Replacements in a nanobody against a Bacillus phage protein

The target is a phage protein from Bacillus, possibly a single domain of it: MQIFYYDEKFKYQGEDVIDYDELPKNATDVRPQEGLYLPEYDEKKRVWFESASKEYIESLQPKPQPSKIEIMEKEIAELYYLLAVGGESS

The starting binder is a nanobody, numbered sequentially along its chain: QVQLVESGGGLVQAGGSLRLSCAASGFTISTYVMAWYRQAPGKEREWVAAIRVRDDRTRYADSVKGRFTISRDNAKNTVYLQMNSLKPEDTAVYYCNVDIPEPGGYVPEYWGQGTQVTVSA

In silico complex, binder last:
Amino acid sequence: MQIFYYDEKFKYQGEDVIDYDELPKNATDVRPQEGLYLPEYDEKKRVWFESASKEYIESLQPKPQPSKIEIMEKEIAELYYLLAVGGESS
Amino acid sequence: QVQLVESGGGLVQAGGSLRLSCAASGFTISTYVMAWYRQAPGKEREWVAAIRVRDDRTRYADSVKGRFTISRDNAKNTVYLQMNSLKPEDTAVYYCNVDIPEPGGYVPEYWGQGTQVTVSA
């Protein structure tokens, strides 16, 4: 079975494939969705969510005076995000 | 500027209780995961408990489940560890911990100086 580890502070630690049906300690069979910067696991709701602040995420984005390529990349990323949020409920 | 200051340690008889405090400054605890660790002499530091402050989700090491309770007071920017039914094996220096993501993709760890807990038989 495919499993996903988290640490004692709920943070994503990696994935593995195991031969048995019982989840190891600090592991879930719920796959983190794409686009999370700092994935954090909620054991009660059995979901991964974004724990990064807006400031952290913005610090990893292109600078305010982008080239034509940077402008196009931003537009593509925004469209991808909108599609992921609107379509990723499975 | 980030500081964590533990207090509330001391000497207590087995079966007794103590309440540790971790006063935070330089950041607001409300959106972070705060944790307690402990280290006995000659042993590696081990995790004890964690709280996700924004929704009060808690986790405990198996050795302390049912005896220890982690909690928070956002108005005092403080996290607590209520330790009940203490055993001699709980003797250790107890540390408060937080990881604070910084711009540029860096996530430094912050630790307090620790507070000594000694449980006599």
């Amino acid at each position: 079975m495919q499993i996903f580890y988290y640490d004692e502070k709920f943070k994503y630690q990696g994935e593995d494939v195991i031969d048995y049906d019982e989840l190891p300690k600090n592991a879930t069979d719920v796959r983190p969705q794409e686009g999370l910067y700092l994935p954090e696991y909620d054991e009660k709701k059995r979901v991964w969510f974004e724990s990064a602040s807006k400031e952290y995420i913005e610090s990893l984005q292109p600078k305010p005076q982008p080239s034509k390529i940077e402008i196009m990349e931003k537009e593509i990323a925004e469209l991808y995000y909108l599609l992921a949020v609107g379509g990723e409920s499975s | 500027q980030v500081q964590l200051v533990e207090s509330g340690g001391g000497l207590v008889q087995a079966g007794g209780s103590l309440r540790l405090s971790c006063a935070a400054s330089g950041f607001t605890i409300s959106t972070y995961v705060m944790a307690w660790y402990r280290q006995a002499p000659g042993k590696e530091r081990e995790w004890v408990a964690a709280i996700r402050v924004r929704d009060d989700r808690t986790r405990y090491a198996d050795s302390v489940k049912g005896r220890f309770t982690i909690s928070r007071d956002n108005a005092k920017n403080t996290v607590y560890l209520q330790m009940n039914s203490l055993k001699p094996e709980d003797t250790a220096v107890y540390y408060c911990n937080v990881d604070i993501p910084e711009p540029g993709g860096y996530v430094p760890e912050y630790w307090g100086q620790g507070t000594q807990v000694t449980v006599s038989a």

Every structure and outcome here is predicted, and none rests on a binding measurement.

R52N replaces the binder's Arg52 in CDR2, which has no known contacts because the starting design has no reliably modelled placement on the target. Might this mutant be expected to bind more poorly? Yes, poorer binding is expected. The amide is shorter than arginine and uncharged, but the mutant's placement is also uncertain, so no contact explains the loss.

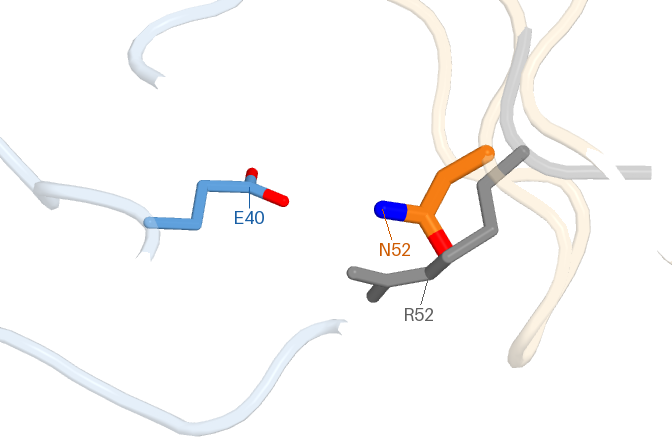
R52N is shown with the target's Glu40, with the old side chain gray, the new one orange and target residues blue. In every panel, a dashed line is a polar contact in that particular model; a bond that most other predictions lack is treated as absent in the text.

G105I puts a branched, hydrophobic side chain at the binder's Gly105 in CDR3, whose partners are likewise unknown. Is this mutant predicted to be the better binder? No, it is predicted to be worse than the running best, still the starting design. Its position on the target stays unresolved. Glycine allows backbone turns that isoleucine resists, which may matter in this loop.

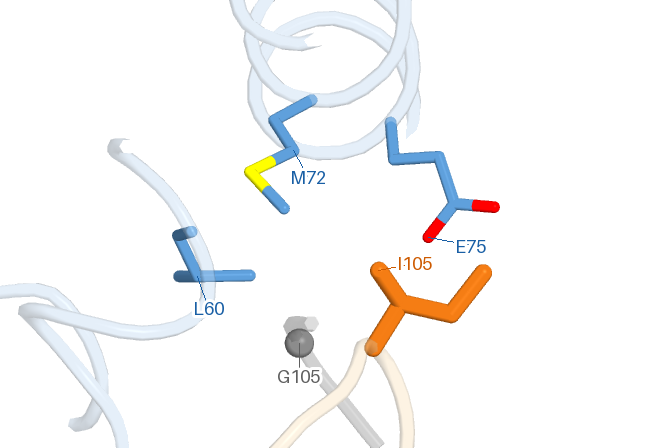
G105I is shown with the target's Leu60, Met72 and Glu75.

Is G105L, which puts leucine at that same glycine, likely to hurt the interaction? Yes, it likely does, and again no dependable complex emerges. Leucine branches farther from the backbone than isoleucine, so the shared problem may be bulk or lost flexibility.

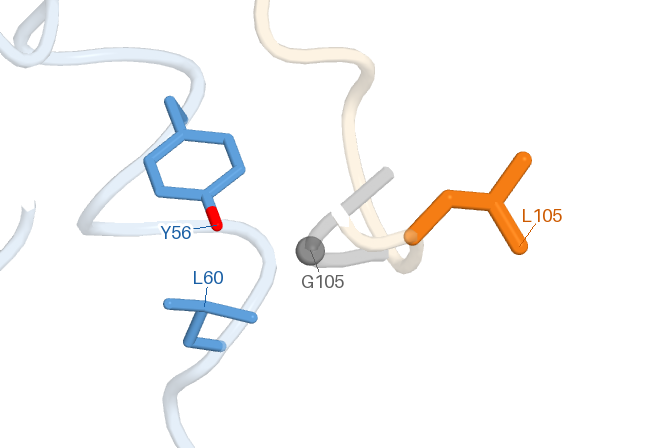
G105L is shown with the target's Tyr56 and Leu60.

The next mutant combines V33I in CDR1 with D99G and V107I in CDR3, all at binder positions without established contacts. Should we expect weaker binding? Yes, weaker binding is expected. Two valines grow slightly and a negative charge disappears, but the arrangement remains uncertain and no one replacement can be blamed.

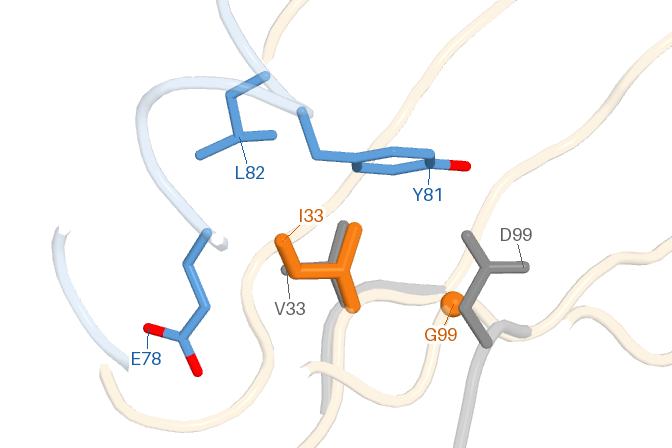
V33I and D99G are shown with the target's Glu78, Tyr81 and Leu82.

R54G in CDR2 comes together with N97R and P101S in CDR3, where the binder's old residues also have no assigned partners. Is this mutant predicted to improve on the running best? No, it is predicted to be worse. It moves a positive charge between loops and probably loosens both, though without a trustworthy complex the cause is open.

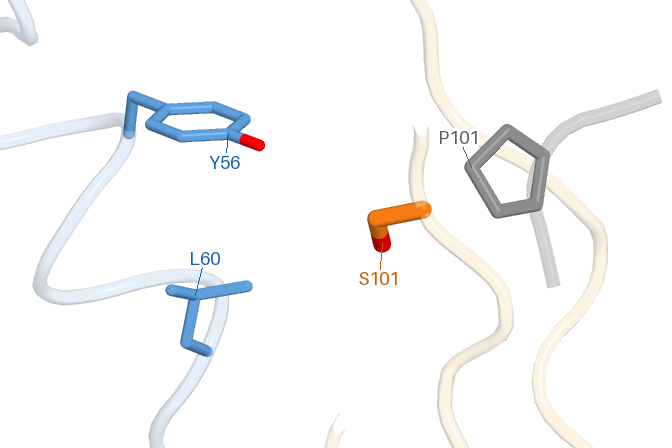
P101S is shown with the target's Tyr56 and Leu60.

T58F swaps the binder's small, polar Thr58 in CDR2, with no known contacts, for an aromatic ring. Is that likely to harm the interaction? No, it probably stays about the same, and the starting design remains the running best. The placement is still unsettled, and the ring may simply find nothing to rest against.

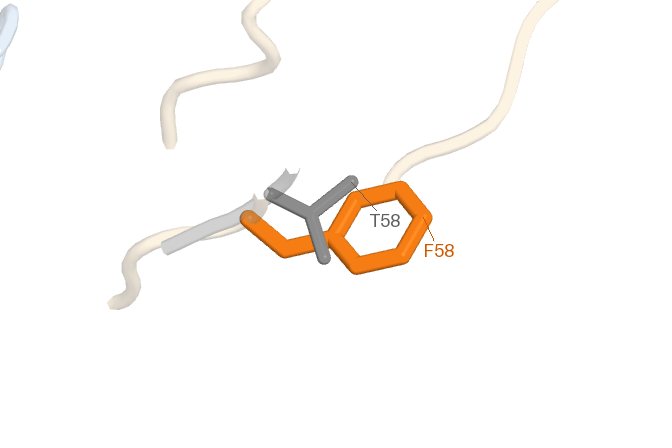
T58F is shown, with no target residue near enough to be drawn.

D99L alone replaces the binder's Asp99 in CDR3, whose partners are undetermined, with a hydrophobic residue of similar size. Might this mutant bind more poorly? Yes, poorer binding is expected. There are no reliable contacts to consult, but both mutants lacking this acid have fared worse, hinting that its charge is useful.

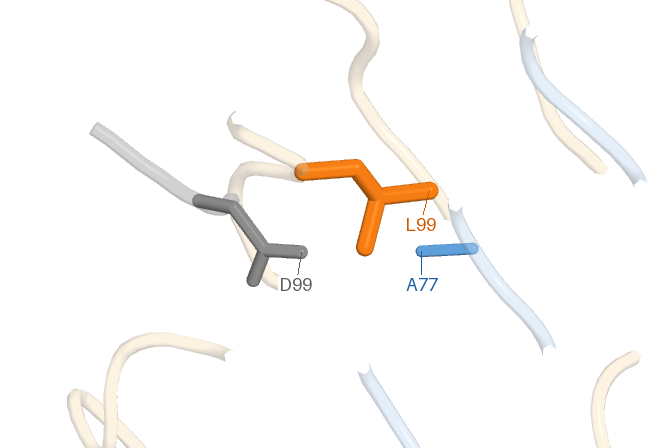
D99L is shown with the target's Ala77.

G104I replaces the binder's other CDR3 glycine, Gly104, also without a defined partner. Is this mutant the better predicted binder? No, it is predicted to be worse, and it too fails to settle on the target. As at the neighboring position, the loop may need glycine's freedom more than added hydrophobic surface.

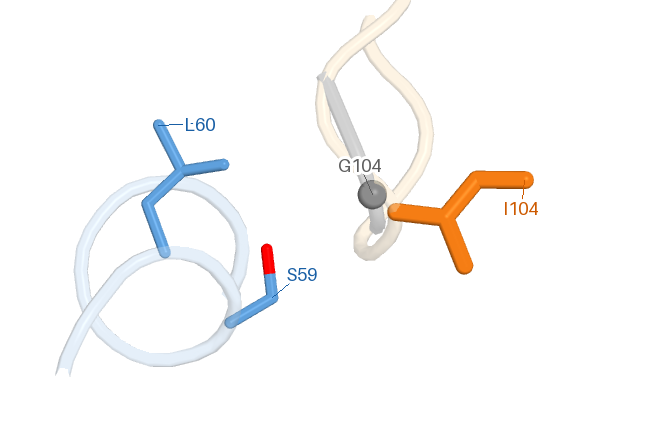
G104I is shown with the target's Ser59 and Leu60.

E102K reverses the charge of the binder's Glu102 in CDR3, which has no known contacts. Is it likely to hurt the interaction? No, it should actually help, and this mutant becomes the running best. The binder now has a credible placement, in which Lys102 just grazes the target's Tyr56. So faint a contact hardly explains the gain. The target is rich in acidic residues, so trading an acid for a base may ease longer-range repulsion.

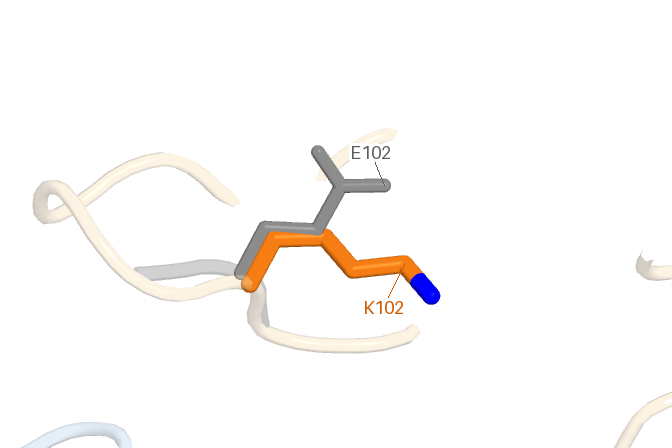
E102K is shown, with no target residue near enough to be drawn.

R59W replaces the binder's Arg59 in CDR2. In the running best, this arginine lies against the target's Tyr6, Glu8 and Phe10 and hydrogen bonds to Asn26 and the backbone of Asp7. Might the mutant be expected to bind more poorly? Yes, far poorer binding is expected, and the binder's placement becomes uncertain again. Tryptophan offers plenty of surface, but its rigid, neutral ring probably cannot reproduce arginine's reach and hydrogen bonding in this acidic loop.

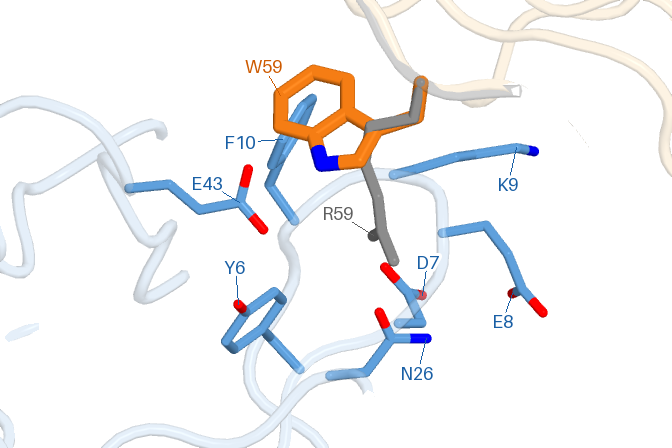
R59W is shown with target residues including Tyr6, Asp7, Glu8, Phe10 and Asn26.

A50P and D55N in CDR2 are combined with V107I in CDR3. Beforehand, the binder's Ala50 brushes the target's Glu8, its Asp55 sits near the similarly charged target Asp42, and its Val107 skims the target's Tyr56. Is this mutant predicted to be the better binder? Yes, it is predicted to be far better, and all three replacements join E102K in the running best.

The binder's Pro50 now rests on the target's Phe10, Ile107 on the target's Leu38, and the neutral Asn55 only lightly meets the target's Asp42. Elsewhere, the binder's Tyr37 gains a hydrogen bond to the target's Glu8, and its Arg57 takes over from Arg52 in a salt bridge to the target's Asp42. Arg52 also loses its hold on the target's Phe10 and Tyr41 backbone. Closer hydrophobic packing and less repulsion plausibly help, but the credit cannot be divided.

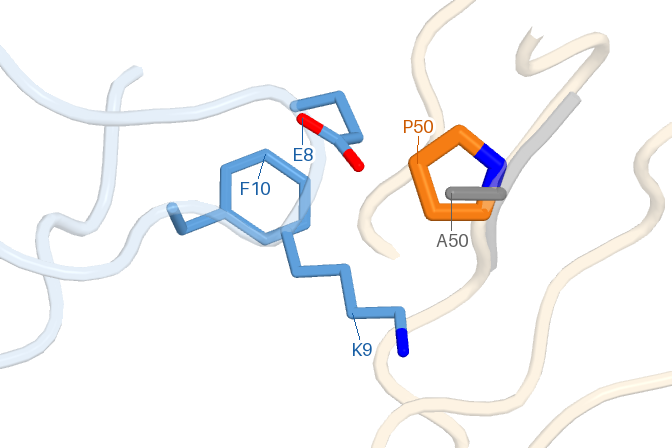
A50P is shown with the target's Glu8, Lys9 and Phe10.

P50Y puts a large aromatic residue where the binder's Pro50 meets the target's Phe10. Is this likely to damage the interaction? Yes, it likely does severe damage, and no convincing complex remains. Aromatic rings can stack well together, but a spot that accepts alanine and proline probably lacks room for tyrosine.

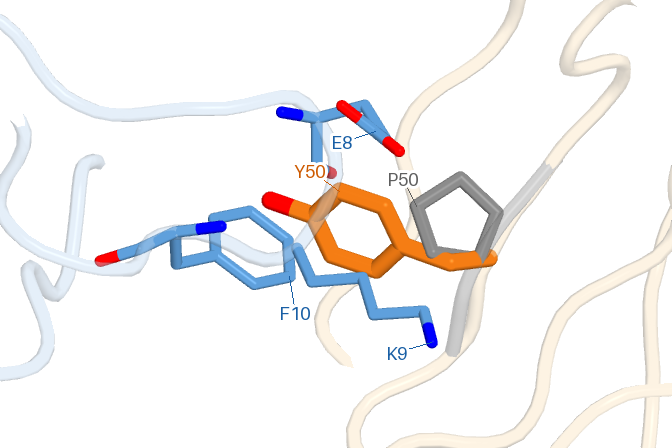
P50Y is shown with the target's Glu8, Lys9 and Phe10.

R57S in CDR2 comes with K102Y and G105P in CDR3. The binder's Arg57 lies along the target's Asp42 and Lys44, pairing its charge with Asp42. Its Lys102 grazes the target's Tyr56, and its Gly105 lightly meets Tyr56, Ser59 and Leu60 of that target helix. Should we expect weaker binding? Yes, much weaker binding is expected, with no reliable placement. The mutant drops two positive charges and stiffens a glycine that was sensitive earlier, and any of these could be responsible.

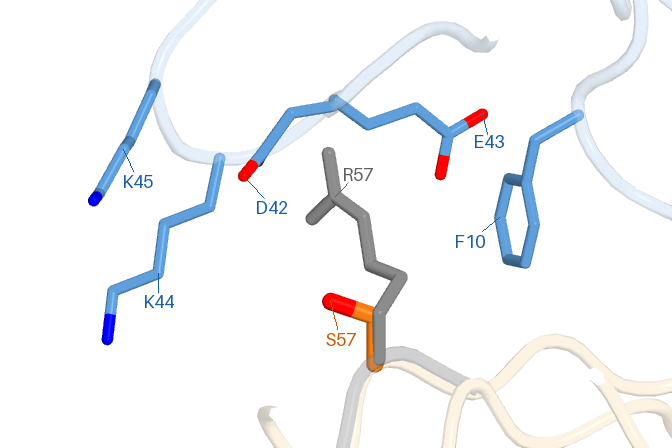
R57S is shown with target residues including Asp42, Glu43 and Lys44.

R57E alone reverses the charge of the binder's Arg57, which packs against the target's Asp42 and Lys44 and forms a salt bridge with Asp42. Is this mutant predicted to bind better? Yes, it is predicted to be better, and it becomes the running best. Glu57 lies against the target's Phe10, Asp42 and Glu43 and hydrogen bonds to the Glu43 backbone, despite the like charge of both acids.

The binder's Arg52 also regains the target's Phe10 and its hydrogen bond to the Tyr41 backbone, while the binder's Tyr37 stops packing against the target's Lys9. The two arginines may have been competing for one patch, and the improved fit may outweigh the lost salt bridge.

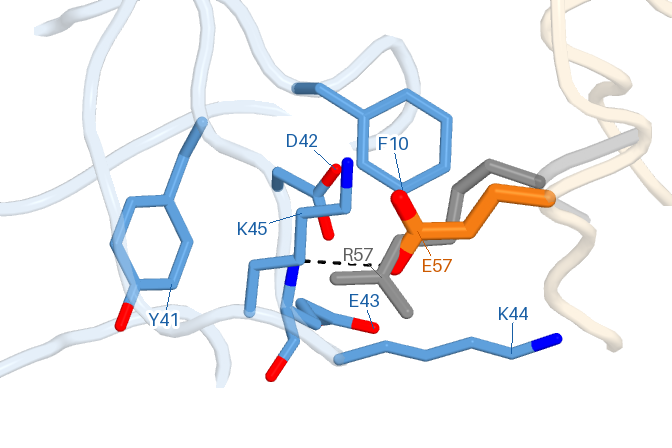
R57E is shown with target residues including Phe10, Tyr41, Asp42 and Glu43.

P50I replaces the binder's Pro50, which by now only brushes the target's Glu8, Lys9 and Phe10. Is this likely to hurt the interaction? Yes, it likely hurts. Ile50 presses against the target's Glu8, and the binder's Tyr37 and Asp99 gain packing against the target's Lys9, so the added contacts do not account for the loss. Together with the tyrosine mutant, this suggests that the position prefers a compact side chain.

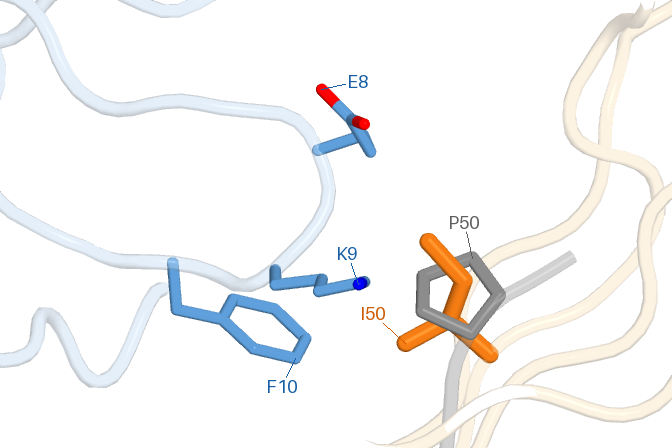
P50I is shown with the target's Glu8, Lys9 and Phe10.

D99N turns the binder's Asp99, which forms a salt bridge with the target's Lys9, into an amide. Might this mutant be expected to bind more poorly? Yes, far poorer binding is expected, and the complex is no longer dependable. Asparagine keeps nearly the same shape, so the charge is probably what matters, in line with the earlier leucine and glycine mutants.

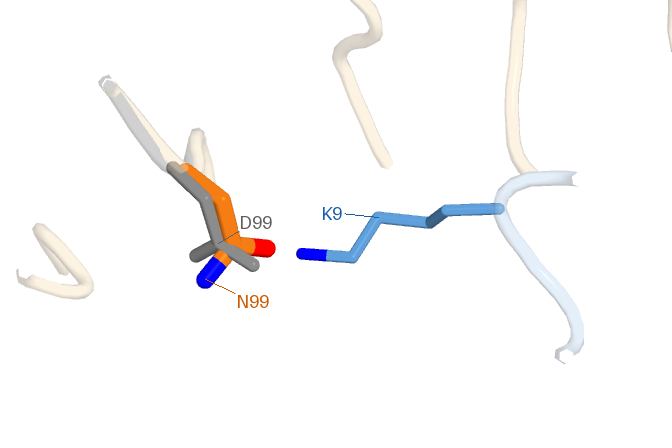
D99N is shown with the target's Lys9.

The best design overall carries A50P, D55N, R57E, E102K and V107I. It has a confidently modelled interface and is predicted to bind far better than the start.

Its sequence is: QVQLVESGGGLVQAGGSLRLSCAASGFTISTYVMAWYRQAPGKEREWVAPIRVRNDETRYADSVKGRFTISRDNAKNTVYLQMNSLKPEDTAVYYCNVDIPKPGGYIPEYWGQGTQVTVSA

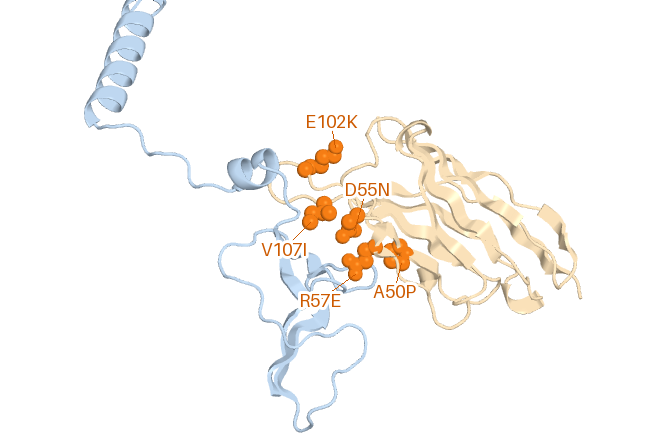
The whole final complex is shown with the target pale blue, the binder pale orange and the side chains that differ from the start as orange spheres.

What does this target want from a binder? The predictions favor a close fit around its loop from Asp7 to Phe10. The target's Lys9 wants an acid at binder position 99, supported by a hydrogen bond from the binder's Asn97 and packing from Val33 and Ala35. The target's Glu8 meets the binder's framework residues Tyr37 and Trp47. Arginine is favored at binder position 59, where it hydrogen bonds to the loop's backbone and the target's Asn26 and pairs with the target's Glu43.

Nearby, the predictions favor the binder's Arg52 lying on the target's Phe10 and Phe49 and pairing with Glu40, with glutamate rather than arginine at binder position 57. The binder's Asp62 pairs with the target's Lys25. In CDR3, the hydrophobic Pro101 and Ile107 cover the target's Leu38, Gly104 hydrogen bonds through its backbone to the target's Ser59, and lysine is preferred to glutamate at position 102.

The predictions argue against bulky side chains at binder positions 50, 104 and 105, against tryptophan at 59, and against removing the charge at 99.